Student: The target is a bacterial XRE family transcriptional regulator: MSKPNPIPIRLKEARKRANMTQKELGIRIGMDQSSASSRMNHYEKDRHTPDVQTLQRMADELGVPLNYFFCENTESAELACLISRLSTEEKQKLIEQLNK

The starting antibody Fv is: VH: EVQLVQSGAEVKKPGESLKISCKGSGYGFTPIGMGWVRQMPGKGLEWMGIIYPASSIIRYSPSFQGQVTISADKSITTAYLQWSSLKASDTAMYYCARLEFGLLPIEFHWGQGTLVTVSS VL: DIVMTQTPLSSPVTLGQPASISCRSSQSLLDEDGDQKLYWLQQRPGQPPRLLIYEASNRFSGVPDRFSGSGAGTDFTLKISRVEAEDVGVYYCMQMLGYHWTFGGGTKVEIK

The predicted pose of the binder on its target:
């Protein structure tokens, strides 16, 4: 059996962190006010998987990097967020440190 | 660590315009939303509104709708609060605040405040 | 608009004794995720507010364990088990259900 889809868990996690309802996030990424809540709920219930462009818009509003949504566990998700905040130089130093 | 740094105190006359700022800085700062709060002398806290820089959506408290303008610089984590014509009743301390519930730890940041005094 | 009602307005307390502050909201603060969107702030004299308790009962990092929050729905309480001199200030409850904030009127805690 393949591993569970991480997107619903990561989406709910980041949305709660940003203090947003499903409806509010949907509106902010351009969904119609009348359908935003139900469409977002379908993503969090794994009834539909958002496309990459939709995930990017959600990432921007939630303050997380796109790859956050694909992290299989909380530790990887936290690392993705922390690494995304580093400068190019800081990332290069980290890569060098880890490759020793 | 994240810091919210506000512009300095202002002394103004009624009818003058004013724009005050709140700049987020520090390692790992990500501006999800920036709120503004008024505290009149000797009074409690009043929410004025919030801006979400990514979408450019602005939401005002009904009491402040049309009374002030909230804006932000999308390329820099700076939010602004602006009056076109100050009144003596605008004399107050103004705070910016950002709430971010990270994965861990939880973060809730307030600026140091900007005292605005409007008197003739 | 969610109205937040705080009592008492003033709480003079003998050093080392408990203090209790009540906050009531005009509607339930339980959100769609099952979290109570009620927060307690402390404002010491001459300082900006700071977070003490988030989501009704969770102490924020660095907040002493003498502070505790409880309640659900529309009724919430902040308790200070043993008031210290540094606890002087005004305490606010705050709701964040949805995208706007509402504050209680504040409770001044002072040493008598």
């Amino acid at each position: 059996m393949s591993k569970p889809n991480p997107i619903p868990i990561r989406l709910k996690e980041a949305r709660k962190r940003a203090n947003m309802t499903q409806k509010e996030l949907g509106i902010r990424i351009g969904m119609d006010q009348s359908s935003a809540s139900s469409r977002m709920n379908h993503y969090e219930k794994d009834r539909h998987t958002p496309d990459v462009q939709t995930l990017q818009r959600m990432a921007d509003e939630l303050g997380v990097p796109l790859n956050y949504f694909f992290c299989e566990n909380t530790e990887s998700a936290e690392l993705a967020c922390l690494i995304s905040r580093l400068s190019t130089e800081e990332k290069q130093k980290l890569i060098e440190q880890l490759n020793k | 660590e994240v810091q919210l740094v506000q512009s300095g105190a202002e002394v103004k006359k009624p009818g003058e315009s004013l724009k005050i700022s709140c700049k987020g800085s520090g390692y790992g700062f990500t501006p999800i939303g920036m709120g503004w709060v008024r505290q009149m002398p000797g009074k409690g806290l009043e929410w004025m509104g919030i801006i979400y820089p990514a979408s450019s959506i602005i939401r005002y408290s009904p009491s402040f709708q049309g009374q002030v303008t909230i804006s932000a610089d999308k390329s820099i984590t700076t939010a602004y609060l602006q009056w076109s014509s100050l009144k003596a009743s605008d004399t107050a301390m103004y705070y910016c605040a950002r709430l971010e519930f990270g994965l861990l730890p939880i973060e809730f940041h307030w600026g140091q405040g900007t005292l605005v005094t409007v008197s003739s | 608009d969610i109205v937040m009602t705080q009592t008492p307005l003033s709480s003079p307390v003998t050093l080392g004794q408990p203090a209790s502050i009540s906050c009531r909201s005009s509607q339930s603060l339980l959100d769609e995720d099952g979290d109570q969107k009620l927060y307690w702030l402390q404002q010491r004299p001459g300082q900006p507010p700071r977070l003490l308790i988030y989501e009704a009962s969770n102490r924020f990092s660095g907040v002493p364990d003498r502070f505790s929050g409880s309640g659900a729905g529309t009724d919430f309480t902040l308790k200070i088990s043993r008031v210290e001199a540094e606890d002087v200030g005004v305490y606010y409850c705050m709701q964040m259900l949805g995208y706007h904030w509402t504050f209680g009127g504040g409770t001044k805690v002072e040493i008598k």

Every structure and binding outcome here is a computed prediction rather than a measurement.

Numbering each chain sequentially, is heavy-chain I32E, F101L and L103S a combination predicted to enhance affinity, reduce it or be neutral?

Tutor: It reduces predicted affinity. Originally, I32 rests against target A18 and L62, F101 against target R17, and L103 against target E78. The mutant has no reliable pose. Making two hydrophobic contact residues polar may be responsible, but the effects cannot be separated.

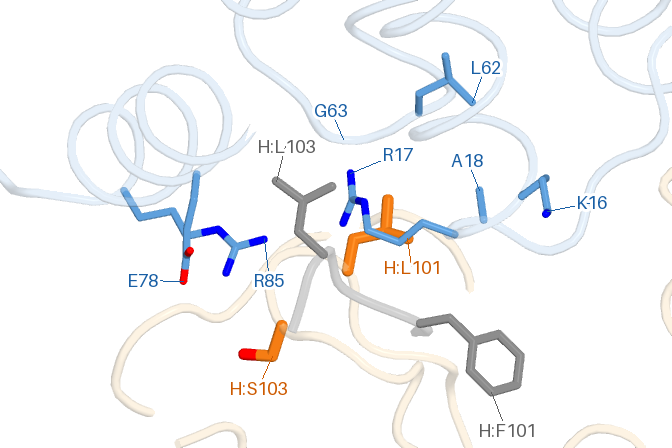
Heavy-chain F101L and L103S near target R17, E78 and R85, with old side chains gray, new ones orange and target residues blue. These views use one predicted model apiece and draw its polar contacts as dashes; the discussion ignores those that don't recur across predictions.

Student: How does heavy-chain G28E with light-chain E32S, D33Y and K37L compare with the running best?

Tutor: Predicted binding is far weaker, with no settled placement. Light-chain E32 and D33 originally form salt bridges with target R15, and light-chain K37 hydrogen-bonds to target N19, while heavy-chain G28 only grazes target R85. Removing both acids beside R15 is a plausible cause.

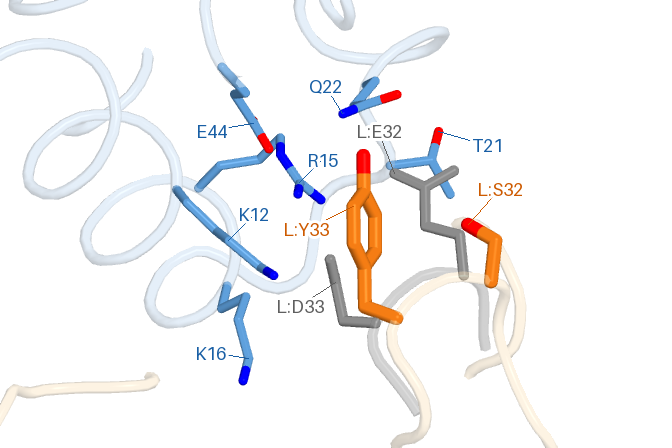
Light-chain D33Y and E32S near target R15, K16, T21 and Q22.

Student: Can heavy-chain Y27L, I57V and F101L be regarded as beneficial?

Tutor: No, they are predicted to be inconsequential. Position 27 has no lasting contact either way, and valine still meets target R28. L101 keeps the packing against target R17 and adds a backbone hydrogen bond to target R85. Smaller hydrophobic residues seem tolerated here.

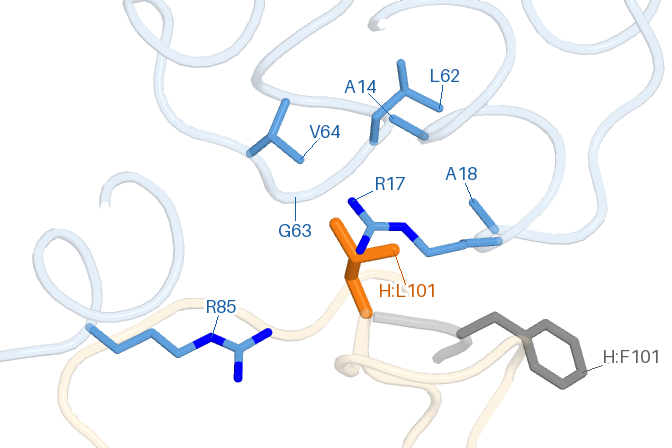
Heavy-chain F101L near target A14, R17 and R85.

Student: Does the heavy-chain A54G mutant bind more tightly than the running best?

Tutor: No, less tightly in the prediction. Alanine sits against target D60 and E61, and with glycine the pose becomes uncertain. Losing the methyl group or loosening CDR-H2 may be costly in this particular sequence.

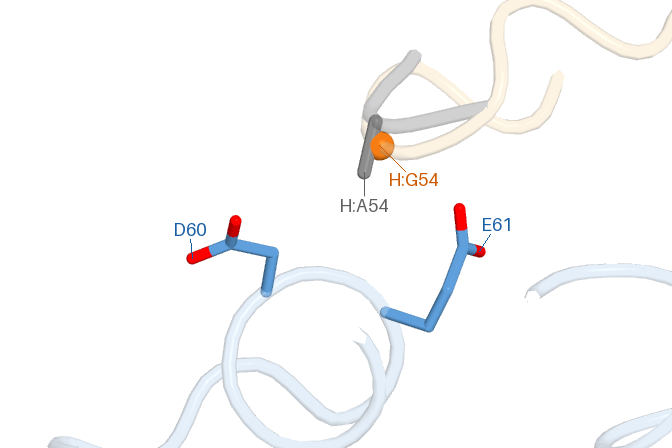
Heavy-chain A54G beside target D60 and E61.

Student: Do heavy-chain Y27F, F101Y and G102Y with light-chain G98A leave binding intact?

Tutor: Yes, predicted binding is essentially untouched. In the heavy chain, residue 101 moves from target R17 to L62, which I32 stops touching, while Y102 makes a backbone hydrogen bond to target R17. F27 only brushes the target, and light-chain A98 makes no stable contact. The gains and losses appear to cancel.

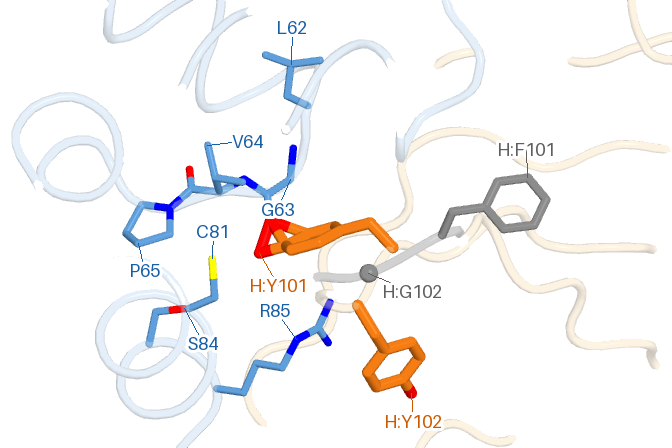
Heavy-chain F101Y and G102Y near target L62, C81 and R85.

Student: How would you classify the effect of heavy-chain R59I on affinity?

Tutor: As affinity-reducing in the model. Arginine forms a salt bridge with target E24, which isoleucine cannot, and no dependable pose remains. Since this mutation stands alone, the charge pair probably matters.

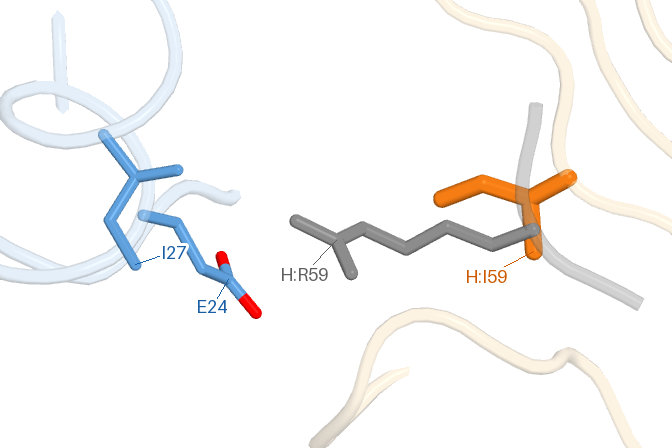
Heavy-chain R59I near target E24 and I27.

Student: How does heavy-chain Y27L alone compare with the running best?

Tutor: It is expected to bind about equally. Neither tyrosine nor leucine holds a contact with the target, which probably explains the indifference.

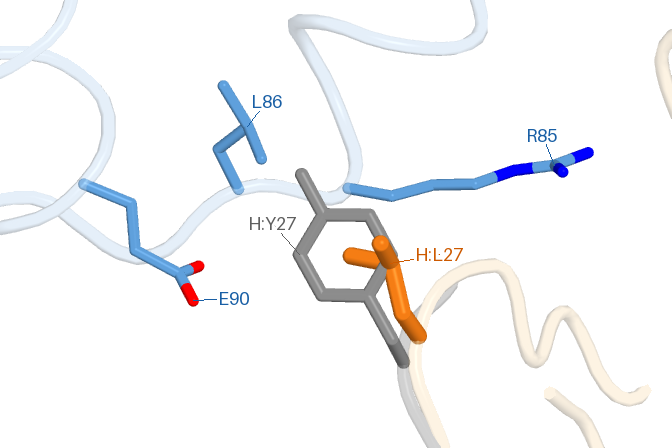
Heavy-chain Y27L near target R85, L86 and E90.

Student: Is heavy-chain E100Y beneficial for engaging the target?

Tutor: No, it is inconsequential for predicted binding. The salt bridge with target R85 disappears, and tyrosine puts nothing in its place. Apparently a salt bridge can be present yet contribute little, perhaps because pairing charges also costs them contact with water.

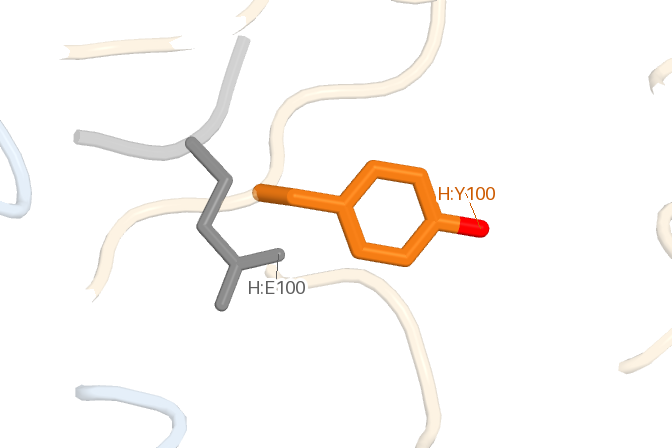
Heavy-chain E100Y, with no target residue close enough to draw.

Student: Does light-chain D35S bind more tightly than the running best?

Tutor: No, far less tightly in the model. Aspartate pairs with target K16, and with serine the antibody has no clear placement. Serine is small and polar too, so the negative charge is probably what counts.

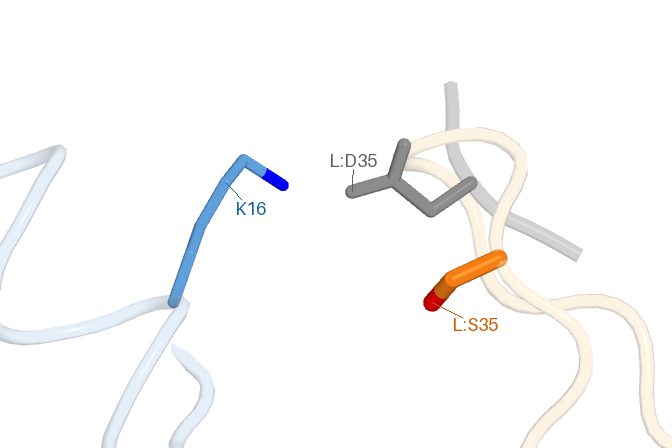
Light-chain D35S beside target K16.

Student: Does heavy-chain P105A leave binding intact?

Tutor: Yes, and it improves predicted binding, so this mutant replaces the starting design as the running best. Proline has no lasting contact, and alanine only skims target R17. The gains lie elsewhere in the heavy chain: I106 forms a backbone-to-backbone hydrogen bond with target R17, F101 reaches target C81, and Y27 meets target S87. Removing proline's ring may let CDR-H3 settle more closely.

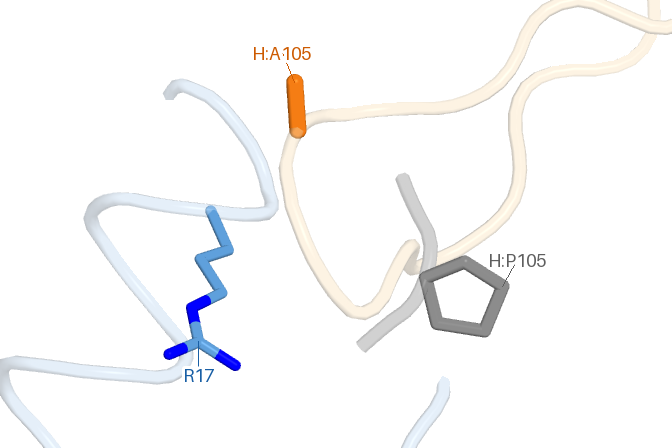
Heavy-chain P105A beside target R17.

Student: Are heavy-chain I32L and Y52R with light-chain D33Y affinity-enhancing, affinity-reducing or neutral?

Tutor: Strongly affinity-reducing by prediction, with no trustworthy pose. In the running best, I32 contacts target A18 and L62, Y52 lies against target R28, and D33 pairs with target R15. Putting arginine beside one target arginine and removing an acid from another could both hurt, though neither is isolated.

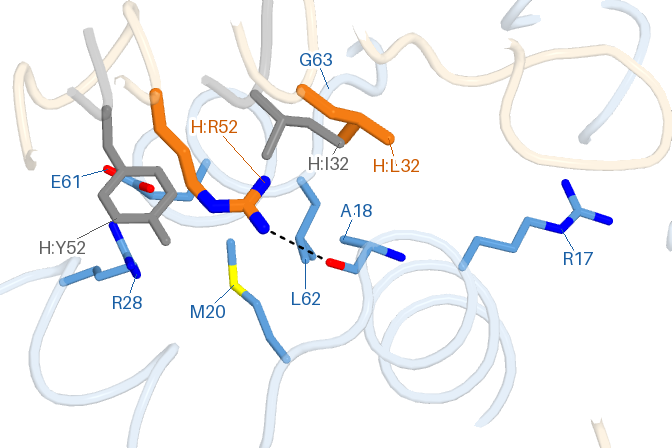
Heavy-chain I32L and Y52R near target A18, R28 and L62.

Student: Describe how heavy-chain Y52E and L104D with light-chain E32H affect binding.

Tutor: Modelled binding is far weaker, and the pose is unresolved. The mutant gives up the aromatic ring against target R28 and a light-chain acid that pairs with target R15 and hydrogen-bonds to the backbone of target Q22. L104 has only a glancing contact with target R17 to lose. The blame cannot be assigned to one mutation.

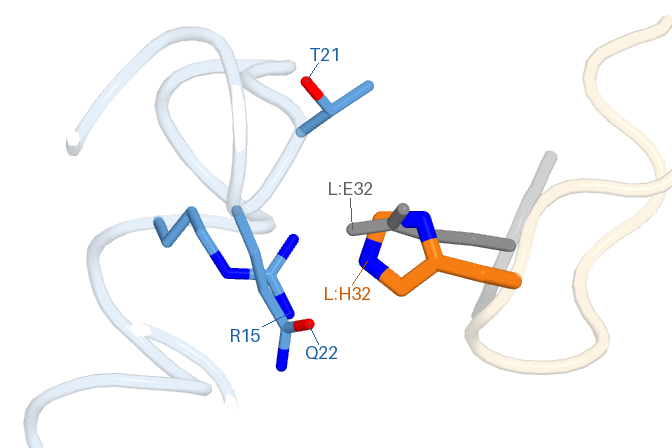
Light-chain E32H near target R15, T21 and Q22.

Student: Can heavy-chain G102A with light-chain D35Y, M96F and Y99R be considered beneficial?

Tutor: No, the set is predicted to be highly detrimental, leaving no convincing pose. Beforehand, D35 pairs with target K16, and M96 packs against target N19 and bonds to it through the backbone. G102 and Y99 merely graze target R17 and E24, respectively. Given D35S, losing that acid may be enough, although a rigid ring at 96 could also interfere.

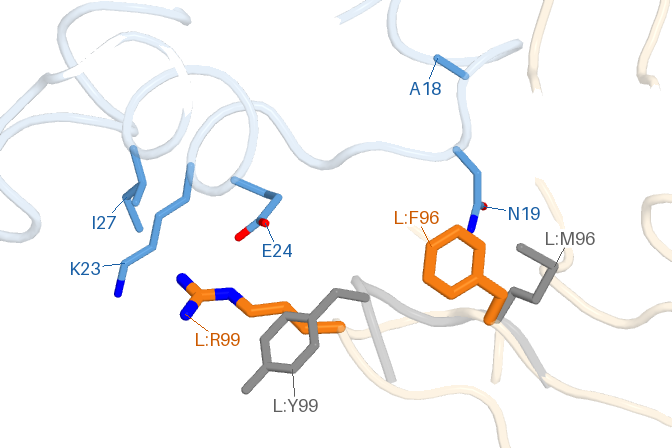
Light-chain Y99R and M96F near target N19 and E24.

Student: Does the mutant with heavy-chain P53F and I106L and light-chain D31N bind more tightly?

Tutor: Yes, more tightly by prediction, and all three mutations join the running best. L106 retains the backbone bond with target R17 and packing against A18, but leaves target N19. Neither position 53 nor 31 contacts the target steadily, before or after, while light-chain Y99 now rests against target E24. The loops may adjust subtly, but the contacts do not clearly explain the gain.

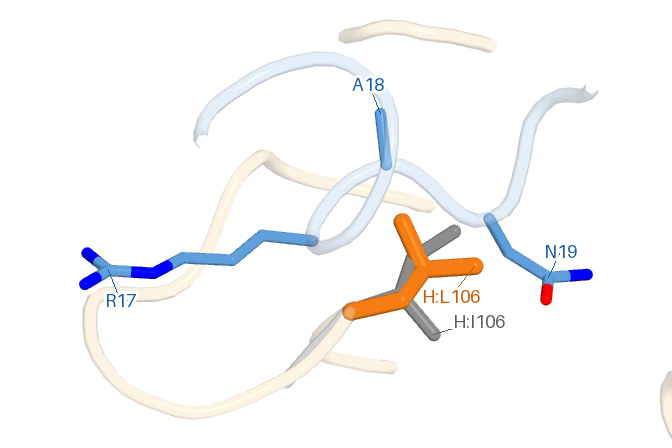
Heavy-chain I106L near target R17, A18 and N19.

Student: Do heavy-chain A54G, I58T and L104D with light-chain Y99S leave binding intact?

Tutor: Yes, and predicted binding improves, so all four are carried forward. The contacts do not show why. G54 now only brushes target D60 and E61, S99 loses the packing against target E24, residue 104 still skims target R17, and residue 58 remains without a steady partner. A54G hurts on its own earlier, so its cost is either outweighed or dependent on the surrounding sequence.

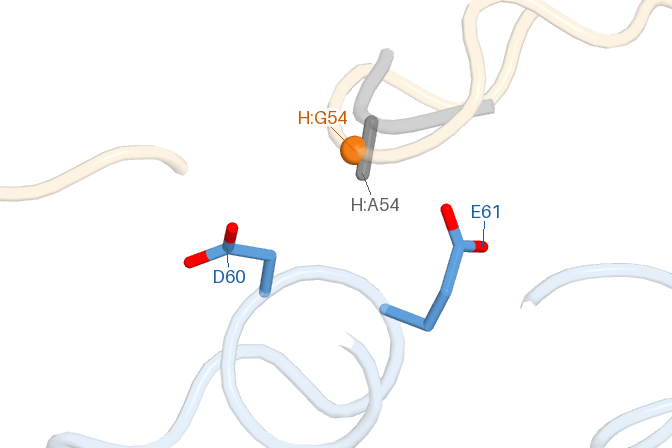
Heavy-chain A54G near target D60 and E61.

Student: How would you classify heavy-chain F29L, I32M and G102D with light-chain K37Q?

Tutor: As sharply reducing predicted affinity. The pose shifts, and residue 29 moves from target R85 to G63 and V64. M32 adds target G63 to its contacts, D102 loses a faint touch on target R17, and Q37 keeps the hydrogen bond to target N19. Light-chain E32 even regains a salt bridge with target R15 that the running best lacks. However, heavy-chain F101 loses target Y68 and C81, and light-chain M96 stops packing against target N19. Those losses may outweigh the additions.

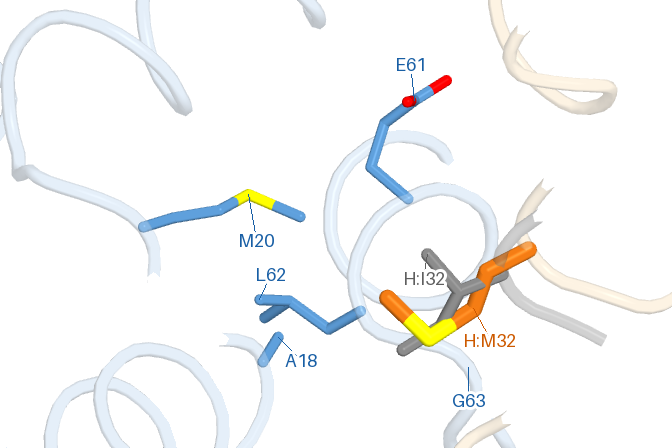
Heavy-chain I32M near target A18, L62 and G63.

Student: How do heavy-chain I57V and L106P with light-chain E32Q and Y39F compare with the running best?

Tutor: The mutant is predicted to bind far more weakly. P106 loses the backbone bond with target R17 and the packing against A18, V57 leaves target R28, and F39 loses a slight touch on target N19. Heavy-chain F101 abandons target A14, G63 and V64, gaining a backbone bond with target R17 and contact with N19. Q32 gains hydrogen bonds to target Q22, without rescuing the design. Proline restricts the backbone and has no amide hydrogen to donate, making L106P a likely but unproven cause.

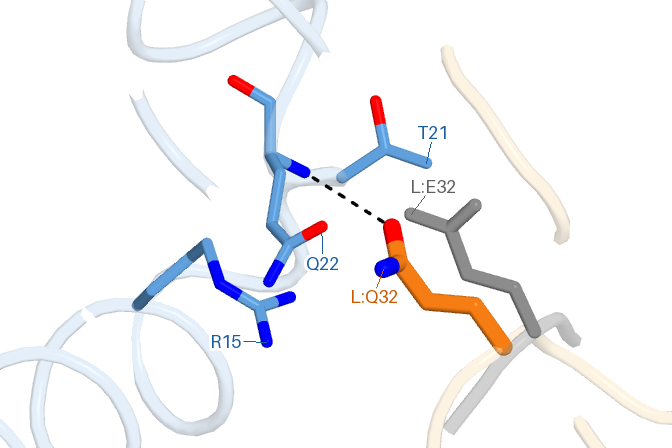
Light-chain E32Q near target R15, T21 and Q22.

Student: Which design is best overall?

Tutor: The one carrying heavy-chain P53F, A54G, I58T, L104D, P105A and I106L with light-chain D31N and Y99S. Its predicted binding is far better than the starting design's, and its interface is modelled with confidence.

Its sequence is: VH: EVQLVQSGAEVKKPGESLKISCKGSGYGFTPIGMGWVRQMPGKGLEWMGIIYFGSSITRYSPSFQGQVTISADKSITTAYLQWSSLKASDTAMYYCARLEFGLDALEFHWGQGTLVTVSS VL: DIVMTQTPLSSPVTLGQPASISCRSSQSLLNEDGDQKLYWLQQRPGQPPRLLIYEASNRFSGVPDRFSGSGAGTDFTLKISRVEAEDVGVYYCMQMLGSHWTFGGGTKVEIK

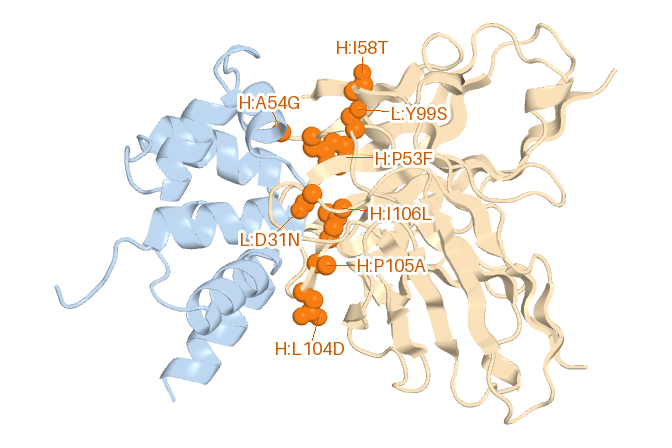
The whole final complex, with the target pale blue, the binder pale orange and side chains that differ from the start as orange spheres.

Student: What does this target want from a binder?

Tutor: The predictions favor an acid at light-chain 35 for target K16 and a positive charge at heavy-chain 59 for target E24, each supported by a single mutation. Less direct evidence favors keeping light-chain D33 against target R15, and light-chain K37 and M96 around target N19.

In the heavy chain, they favor hydrophobic side chains at 32 for target A18 and L62, at 29 for target R85, and at 103 for target E78 and L82, with aromatic Y52 and aliphatic I57 against target R28. CDR-H3 does well with alanine at 105, a residue at 106 whose backbone can bond to target R17, and phenylalanine at 101 among target A14, V64, Y68 and C81. Heavy-chain 27 and 100 appear tolerant.

They argue against removing the charges facing target K16 and E24 and, more tentatively, against proline at heavy-chain 106, a charge at heavy-chain 32 or 52, and combinations that pull heavy-chain F101 from its final position.